Side-chain replacements in a minibinder for a BRCT domain-containing protein

A phenylalanine at the start of a β-strand marks this site on a BRCT domain-containing protein from Chloroflexota. An 89-residue minibinder pairs its second strand with that strand and rests its first and third helices on nearby, largely nonpolar surfaces. All structures and binding effects described here are computed predictions, and experiments might show otherwise.

Target sequence: MESSPSLMELAARRKKQFRILIAENTIYPLATITYHGPSPDLATKIIVGILPAVDQSPIIKEWSGEGIAEDVDSAREISFFVKQHGAERVITSEWVLSCSHVEGVDYPEGEECPQCPAWQGIKSS

Starting binder sequence: NLLLKEFGPDKGNVEVIEPNSPLLEEARRKVKRLLRKNGYKNVKVDVERVRPKGSGRYVAVYMDKPPSHSVLFKIIALIVKFIKENGFQ

Predicted complex (target, then binder):
């Protein structure tokens, strides 16, 4: 049986965990913005998903390139795309996800990426 | 990280609301089942209601391994549905 962690222990554990925050007043349409790359420190692709309604397939668009997370023009385009689709809530990843390849684009839906194993870059450091 | 400044919540520590909630434990089990169904069999999951500083309320999902973006969509949809079904404000 797991004991209850102290506030300090919980904070340390949370720093090592991937987190998403979903607002309790979230309504559709909503957007997701995720960063993807070969390591936690290097994003080479941004995937934006628009979820128009419950049970509808997402509308997905990607931006790729070196330094994509710092590219001002791409950020403008992404902001415009999100707003153009009427998304009122945006959920962002706080971390670079382990695979820069996109399910349904770079490999079949329902399968794992054959080229990008999960990186071991989540460090306790 | 320009997009995180425009769209992201406060990244700092958050206040946990309703610790030890049986309802959120149910949400945690649902997320864990979804992850296992999609091949993520050993991922630790926590679900909490939280209030980032000066903000409204959120459901936070913590995982010790990030899922693929397609599974992430499924988790988000699951949590949004869970919030609606259980009358969160």
């Amino acid at each position: 049986m797991e004991s209850s962690p102290s506030l300090m222990e919980l904070a340390a554990r949370r720093k090592k965990q991937f987190r998403i925050l979903i607002a309790e007043n979230t309504i559709y349409p909503l957007a997701t913005i995720t960063y993807h790359g070969p390591s936690p420190d290097l994003a080479t692709k941004i995937i934006v998903g628009i979820l128009p309604a419950v049970d509808q397939s997402p509308i997905i668009k990607e931006w790729s390139g070196e330094g994509i997370a710092e590219d001002v023009d791409s950020a403008r385009e992404i902001s415009f795309f999100v707003k153009q689709h009427g998304a009122e809530r945006v959920i962002t990843s706080e971390w670079v996800l382990s695979c820069s390849h996109v399910e349904g684009v770079d490999y079949p839906e329902g399968e794992e990426c054959p080229q990008c194993p999960a990186w071991q870059g989540i460090k306790s450091s | 990280n320009l997009l995180l400044k425009e769209f992201g919540p406060d990244k700092g520590n958050v206040e946990v609301i309703e610790p030890n909630s049986p309802l959120l434990e149910e949400a945690r089990r649902k997320v864990k089942r979804l992850l296992r169904k999609n091949g993520y069999k050993n991922v630790k999951v926590d679900v909490e209601r939280v209030r980032p500083k000066g903000s409204g309320r959120y459901v936070a999902v913590y995982m010790d391994k990030p899922p693929s973006h397609s599974v992430l969509f499924k988790i988000i949809a699951l949590i949004v549905k869970f919030i609606k079904e259980n009358g969160f404000q």

Each mutant is made from the best design so far and compared with it. Replacements are always in the binder and are carried forward only where stated.

The first mutant is Phe7Leu/Pro9Leu/Val61Leu. Phe7, in the first helix, lies against target Ile33, Ser79, Val82 and Val90, loop residue Pro9 grazes target Leu21, and Val61 pairs with target Ile20. Predicted binding is essentially unchanged. Leu7 keeps only target Ser79 and binder Glu6 loses its polar contacts, but Leu9 reaches target Val90 and Thr92, which may compensate.

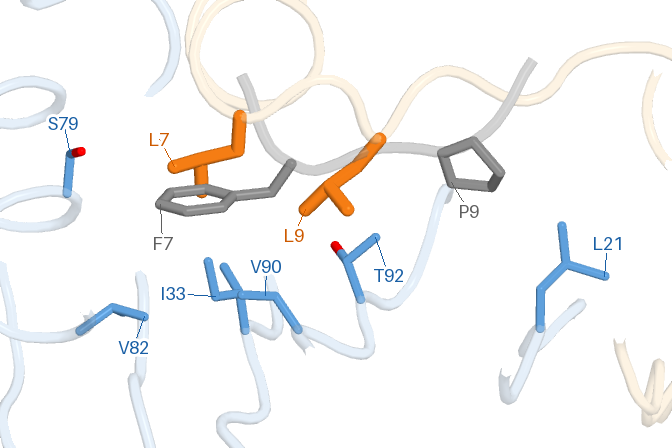
Phe7Leu and Pro9Leu, with old side chains gray and new ones orange, near target Ile33, Ser79, Val82, Val90 and Thr92 in blue. Throughout, dashed lines are the polar contacts of just the one model drawn; a bond that most other predictions lack is treated as absent in the text.

Asp10Leu/Asp46Leu/Arg57Lys alters a loop aspartate near target Arg19, a first-strand aspartate salt-bridged to target Arg13 and Arg14, and a loop arginine bridged to target Glu24. The expected effect is neutral. The salt bridges disappear, while Lys57 keeps the backbone hydrogen bond to Glu24 and the Leu10 backbone bonds to Arg19. These charge pairs seem replaceable.

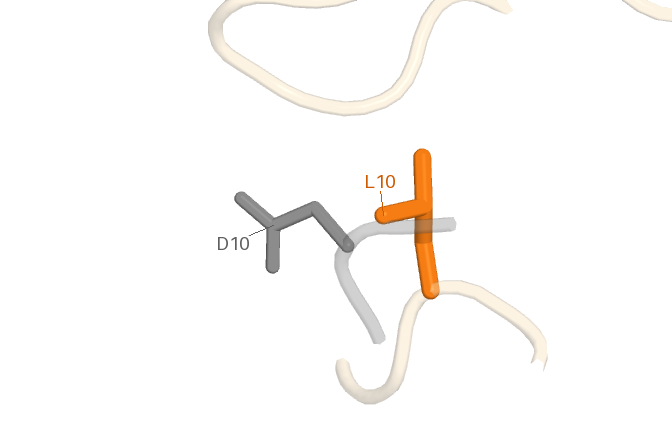
The Asp10Leu replacement, with no target residue near enough to be drawn.

In Leu3Phe/Met63Gln, the first-helix leucine starts against target Ile33, Ala75 and Ile78, and the second-strand methionine against target Phe18. A large loss is predicted. Phe3 adds target Tyr35 and Ile46, but binder Leu2 loses its packing, and Gln63 retains only backbone pairing. The ring may displace the helix, or a polar amide may suit Phe18 poorly.

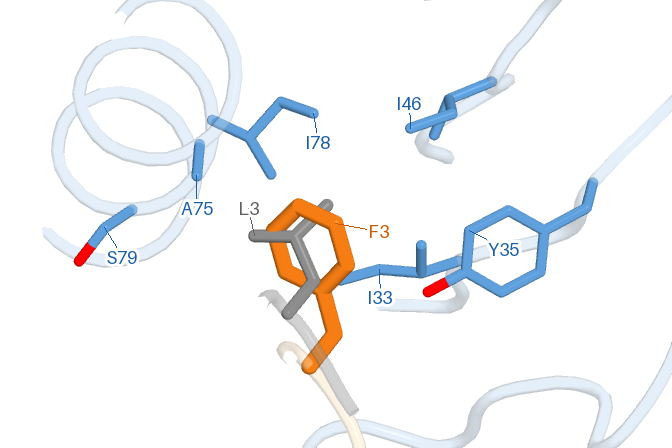
Leu3Phe among target Ile33, Tyr35, Ile46, Ala75 and Ile78.

Asn1Gln/Glu48Tyr/Val61Leu changes the terminal residue near target Tyr35, a first-strand glutamate bridged to target Arg14, and the valine opposite target Ile20. Neither gain nor loss is predicted. Gln1 rests on Tyr35, Tyr48 meets target Leu7 and Leu10, and Leu61 preserves the valine's contacts, suggesting room for a slightly longer aliphatic chain.

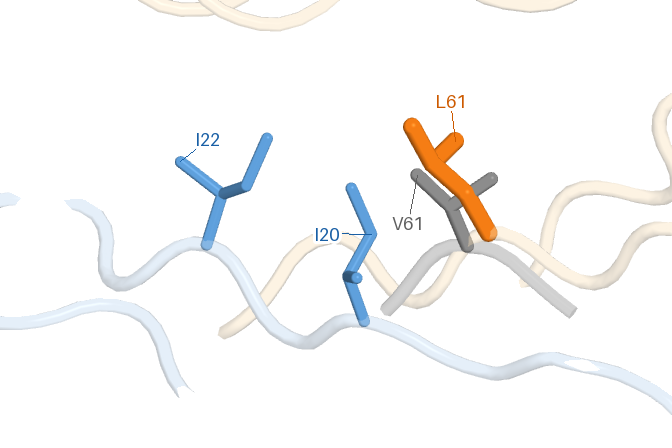
Val61Leu beside target Ile20 and Ile22.

Glu48Tyr/Tyr58Asp/Asp64His again replaces the partner of target Arg14. Second-strand Tyr58 covers target Leu21, Ile22 and Ala23, while loop residue Asp64 skims target Gln17. The combination is expected to hurt. Asp58 keeps only Ala23, Tyr48 and His64 touch little, and binder Arg49 loses its salt bridge to target Glu24. Since Glu48Tyr was tolerated earlier, losing the ring at 58 is a likelier cause.

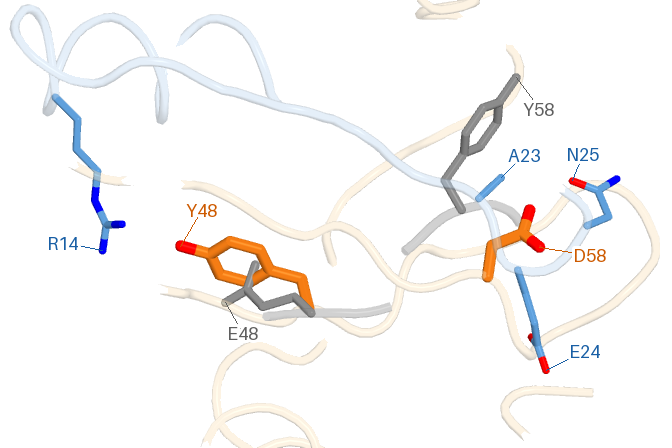
Tyr58Asp and Glu48Tyr near target Arg14, Ala23 and Glu24, with the old binder laid onto the new pose.

In Leu2Gln/Lys11Tyr/Leu72Phe, first-helix Leu2 initially touches target Val72 and Ala75, loop residue Lys11 brushes target Arg19, and third-helix Leu72 meets target Ile20. The result is a predicted gain, and all three replacements are carried forward. Phe72 spans target Ile20, Thr32, Thr34 and Leu97, Tyr11 lies across target Arg19, Leu21 and Glu94, and Gln2 largely lets go. The rings plausibly fill underused space, though their contributions cannot be separated.

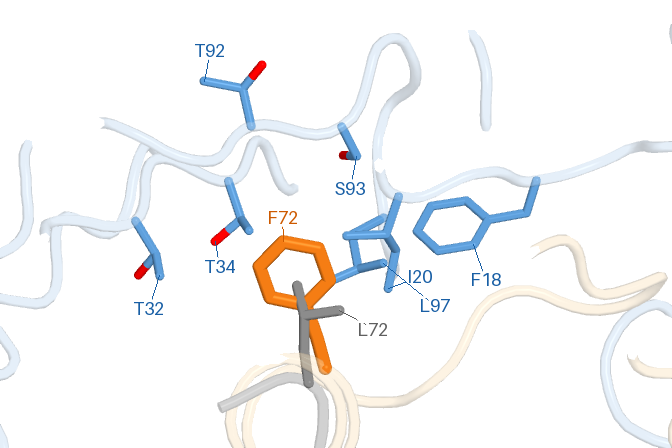
Leu72Phe among target Phe18, Ile20, Thr32, Thr34 and Leu97.

Tyr11Arg/Asp64Val/Phe72Gln exchanges both of those rings, along with an aspartate that now has no lasting contact. A loss is predicted. Arg11 and Gln72 hardly reach the target, and the binder shifts, with Val64 pairing to target Ile20 and binder Ala60 to target Glu24. The aromatic packing may help hold the strands in register.

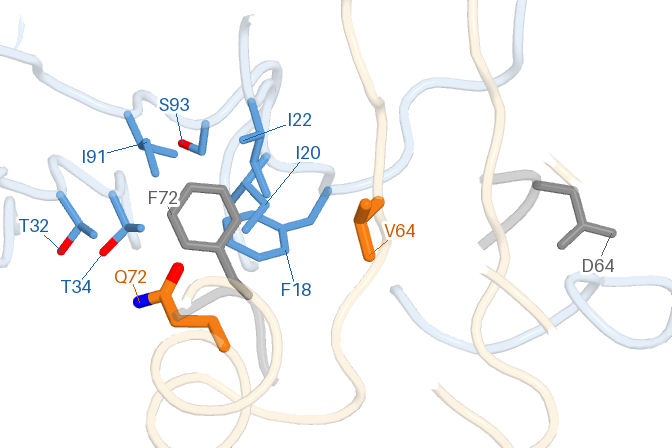
Phe72Gln and Asp64Val with target Phe18, Ile20, Thr32 and Thr34.

Leu3Met/Tyr11His replaces the leucine on target Ala75 and Ile78 and the tyrosine over target Arg19, Leu21 and Glu94. This pair is expected to hurt. Met3 moves onto target Ile33, Ile78 and Ser79, binder Glu6 and Phe7 give up some contact, and His11 retains only Leu21. Either the smaller ring or a disturbed first helix could be responsible.

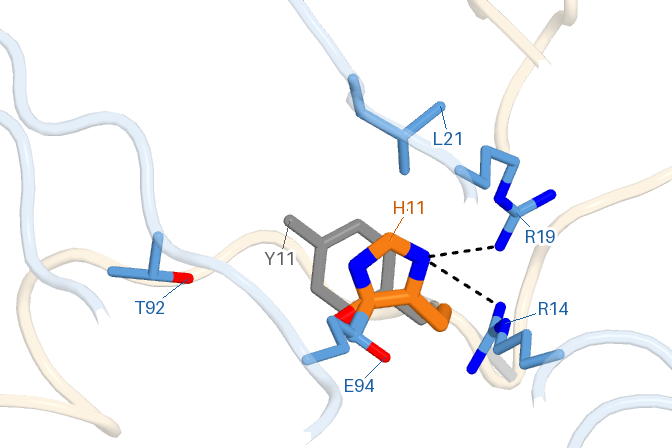
Tyr11His near target Arg19, Leu21 and Glu94.

Arg57Ile/Ile79Gln involves the loop residue whose backbone bonds to target Glu24 and a third-helix isoleucine seated on target Ile22. The predicted loss is large, and the binder can no longer be placed reliably. New contacts are therefore unknown, but burying an amide at 79 or branching the side chain at 57 could unsettle the neighbouring strand pairing.

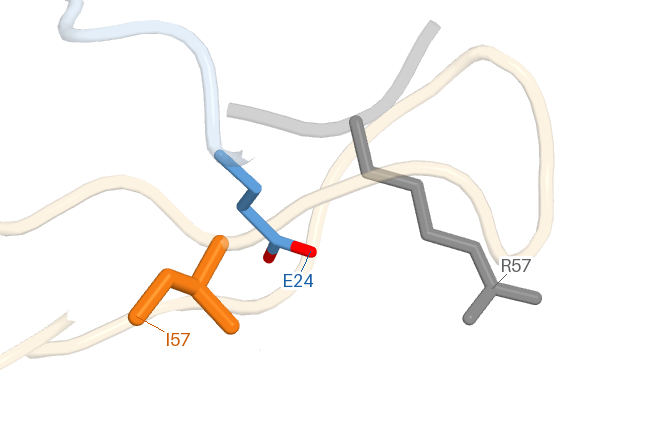
Arg57Ile beside target Glu24, with the mutant laid onto the earlier design's pose.

In Val59Gly/Val61Phe/Asp64Ser, the second-strand valines pair with target Ile22 and Ile20, respectively, and the aspartate is free. These replacements are expected to hurt badly. The backbone bonds survive, yet the binder shifts, bringing Ser64 onto target Trp119 and drawing binder Lys65 off target Lys123. Glycine favors strands less than valine does, and phenylalanine may crowd the interface.

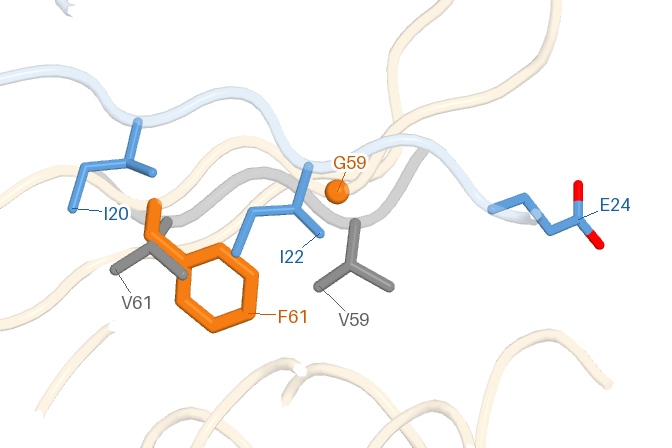
Val61Phe and Val59Gly opposite target Ile20, Ile22 and Glu24.

Pro52Trp/His69Val changes a loop proline with no stable partner and a third-helix histidine touching target Thr34, His36 and Ile47. Modelled binding stays about level. Trp52 finds no partner either, and Val69 makes only glancing contact, so the histidine's packing appears dispensable.

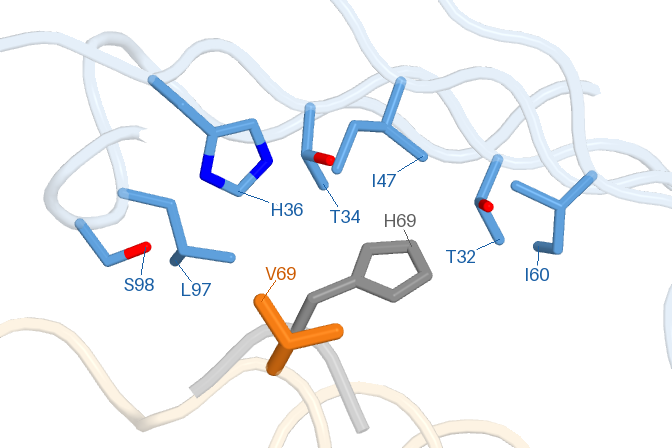
His69Val near target Thr34, His36, Ile47, Leu97 and Ser98.

Tyr58Ile/Met63Ala alters both ends of the second strand, where the tyrosine covers target Leu21 through Ala23 and the methionine pairs with target Phe18. A large predicted loss follows, with no dependable arrangement of the complex. Together with the earlier mutants at these positions, this suggests that the strand needs substantial side chains, although neither replacement is tested alone.

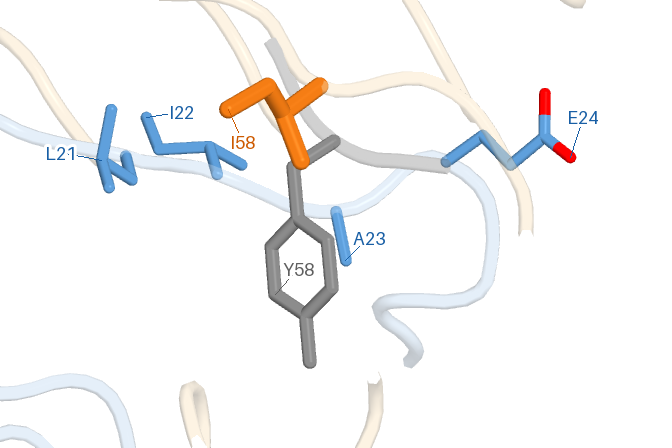
Tyr58Ile with target Leu21, Ile22, Ala23 and Glu24.

Phe7Leu/Tyr11Phe revisits the ring on target Ile33, Ser79, Val82 and Val90 and the tyrosine over target Arg19 and Leu21. It is expected to hurt. Phe11 still lies on target Leu21 and Glu94 and adds Thr92, but Leu7 leaves Ile33 and Val82, and binder Glu6 loses its polar contacts. Leu7 may cost more without the Leu9 that accompanied it before, or the tyrosine hydroxyl may matter.

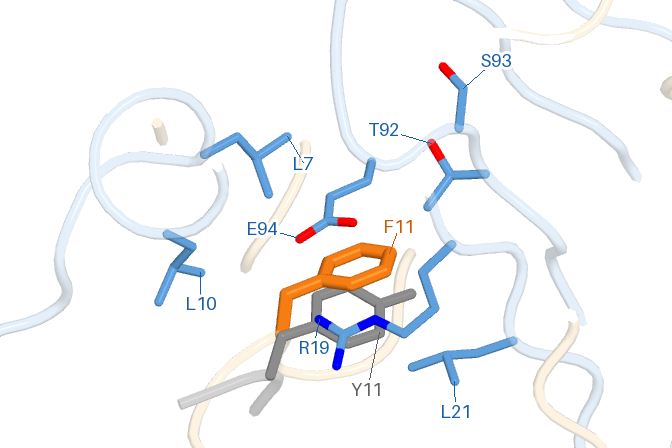
Tyr11Phe near target Arg19, Leu21, Thr92 and Glu94.

Asp46Arg/Lys84Glu reverses charges in the first strand and third helix, at positions currently without persistent target contact. The pair is expected to help, and both replacements are carried forward. Arg46 hydrogen-bonds to target Gln17, Glu84 stays free, and the backbones of binder Asn38 and Lys41 gain bonds to target Lys123. The benefit may be partly indirect, and the contacts do not show which replacement supplies it.

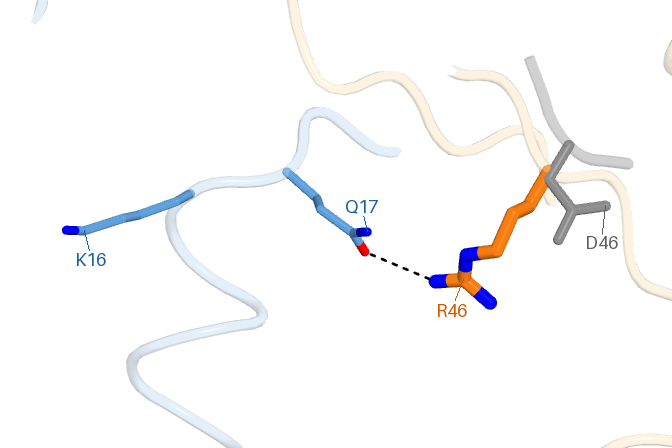
Asp46Arg beside target Lys16 and Gln17.

Gln2Leu/Pro52Val replaces a glutamine that skims target Val72 and Ala75, plus the unengaged loop proline. No appreciable change is predicted. Leu2 regains its original packing and Val52 grazes target Leu21, suggesting that these peripheral contacts add little.

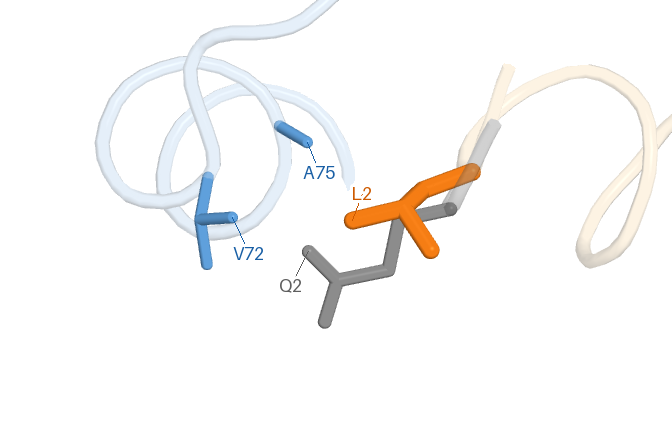
Gln2Leu beside target Val72 and Ala75.

In Glu6Leu/Asn38Trp, the first-helix glutamate hydrogen-bonds to target Ser79 and forms a salt bridge with target Lys83, while the second-helix asparagine bonds through its backbone to target Lys123. The outcome is a predicted loss. Trp38 keeps that bond and adds target Glu109 and Gly110, but Leu6 only brushes target Ala75. The new packing may not repay the polar contacts lost here and at binder Asn1 and Lys65.

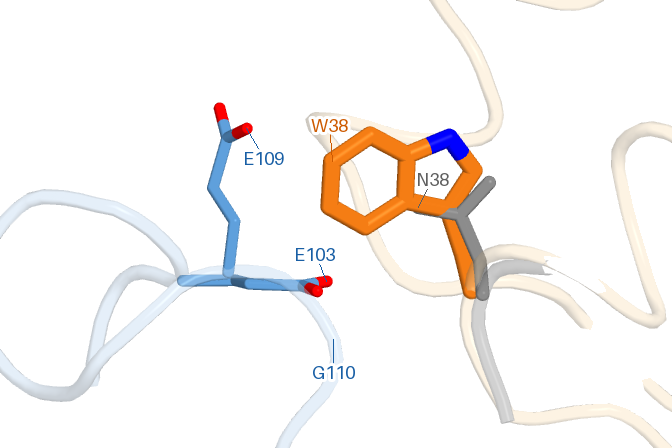
Asn38Trp near target Glu103, Glu109 and Gly110.

Tyr40Trp/Arg49Tyr/Val61Trp changes a loop tyrosine on target Lys123, a first-strand arginine bridged to target Glu24, and the valine paired with target Ile20. It is expected to hurt greatly. Trp40 moves to target Ile122, the salt bridge disappears, and Trp61 reaches target Ile22 while binder Ile75 leaves Ile20. Crowding at 61 would fit both the phenylalanine mutant and the tolerance of leucine, though the other replacements may contribute.

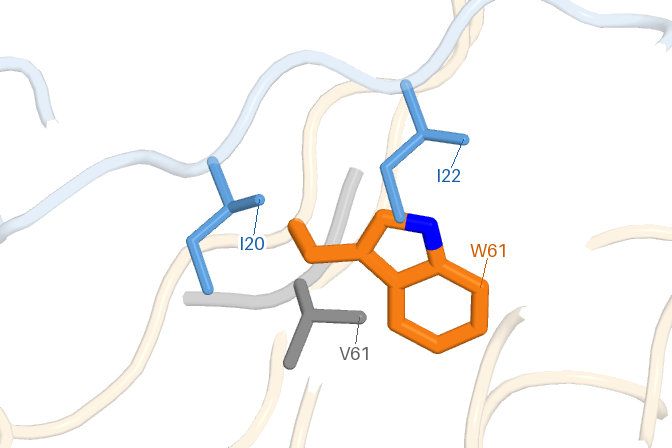
Val61Trp opposite target Ile20 and Ile22.

Lys65Ala/His69Pro replaces a loop lysine bonded to the backbone of target Ile122, Lys123 and Ser125, and the histidine on target His36 and Ile47. A large loss is predicted. Ala65 still touches Ile122 and Pro69 touches His36, but the lysine's bonds vanish, as do those from binder Asn38 and Lys41. Because valine was tolerated at 69, the likely causes are release of the target's tail or distortion of the helix by proline.

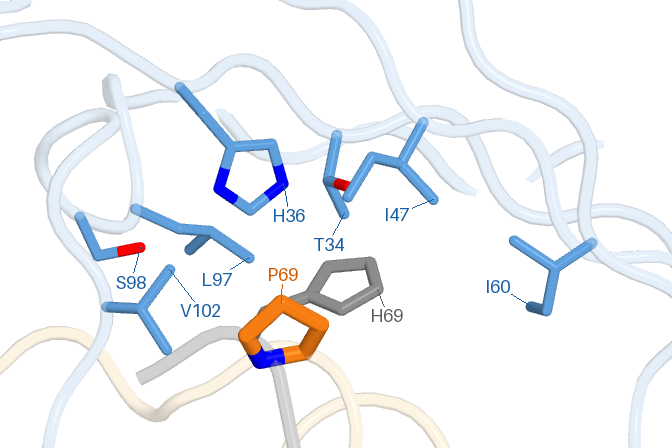
His69Pro near target Thr34, His36 and Ile47.

The best design overall is Leu2Gln/Lys11Tyr/Asp46Arg/Leu72Phe/Lys84Glu, a large predicted gain over the start, with a confidently modelled interface.

Final binder sequence: NQLLKEFGPDYGNVEVIEPNSPLLEEARRKVKRLLRKNGYKNVKVRVERVRPKGSGRYVAVYMDKPPSHSVFFKIIALIVKFIEENGFQ

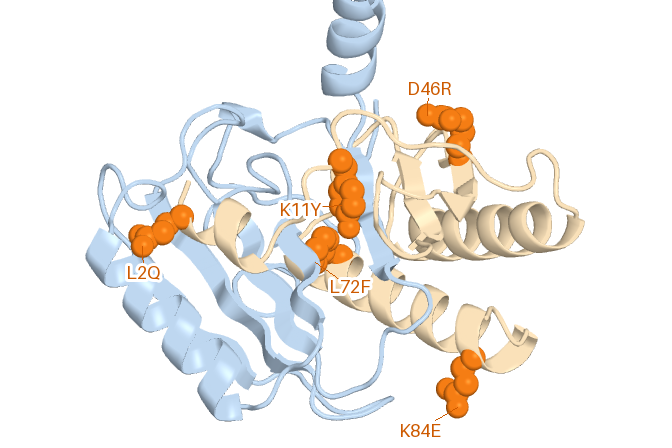
The final complex, with the target pale blue, the binder pale orange and side chains that differ from the start as orange spheres.

The predictions favor a binder whose residues 57, 59, 61 and 63 pair through their backbones with target Glu24, Ile22, Ile20 and Phe18. Preferred side chains, inferred from combined replacements, are tyrosine at 58, valine at 59, valine or leucine at 61 and methionine at 63. Aromatic residues flank this strand: binder Phe7 on target Ile33 and Val82, binder Tyr11 over target Arg19 and Leu21, and binder Phe72 among target Phe18, Ile20 and Leu97. Binder Leu3, Phe73, Ile76 and Ile79 extend the nonpolar face. At the rim, the favored design has glutamate at 6 for target Lys83, arginine at 46 for target Gln17 and lysine at 65 for the target's tail, while binder positions 2 and 52 appear permissive. The predictions argue against glycine or bulky rings in the middle of the paired strand, smaller or polar substitutes at 58, 63, 72 and 79, and proline at 69.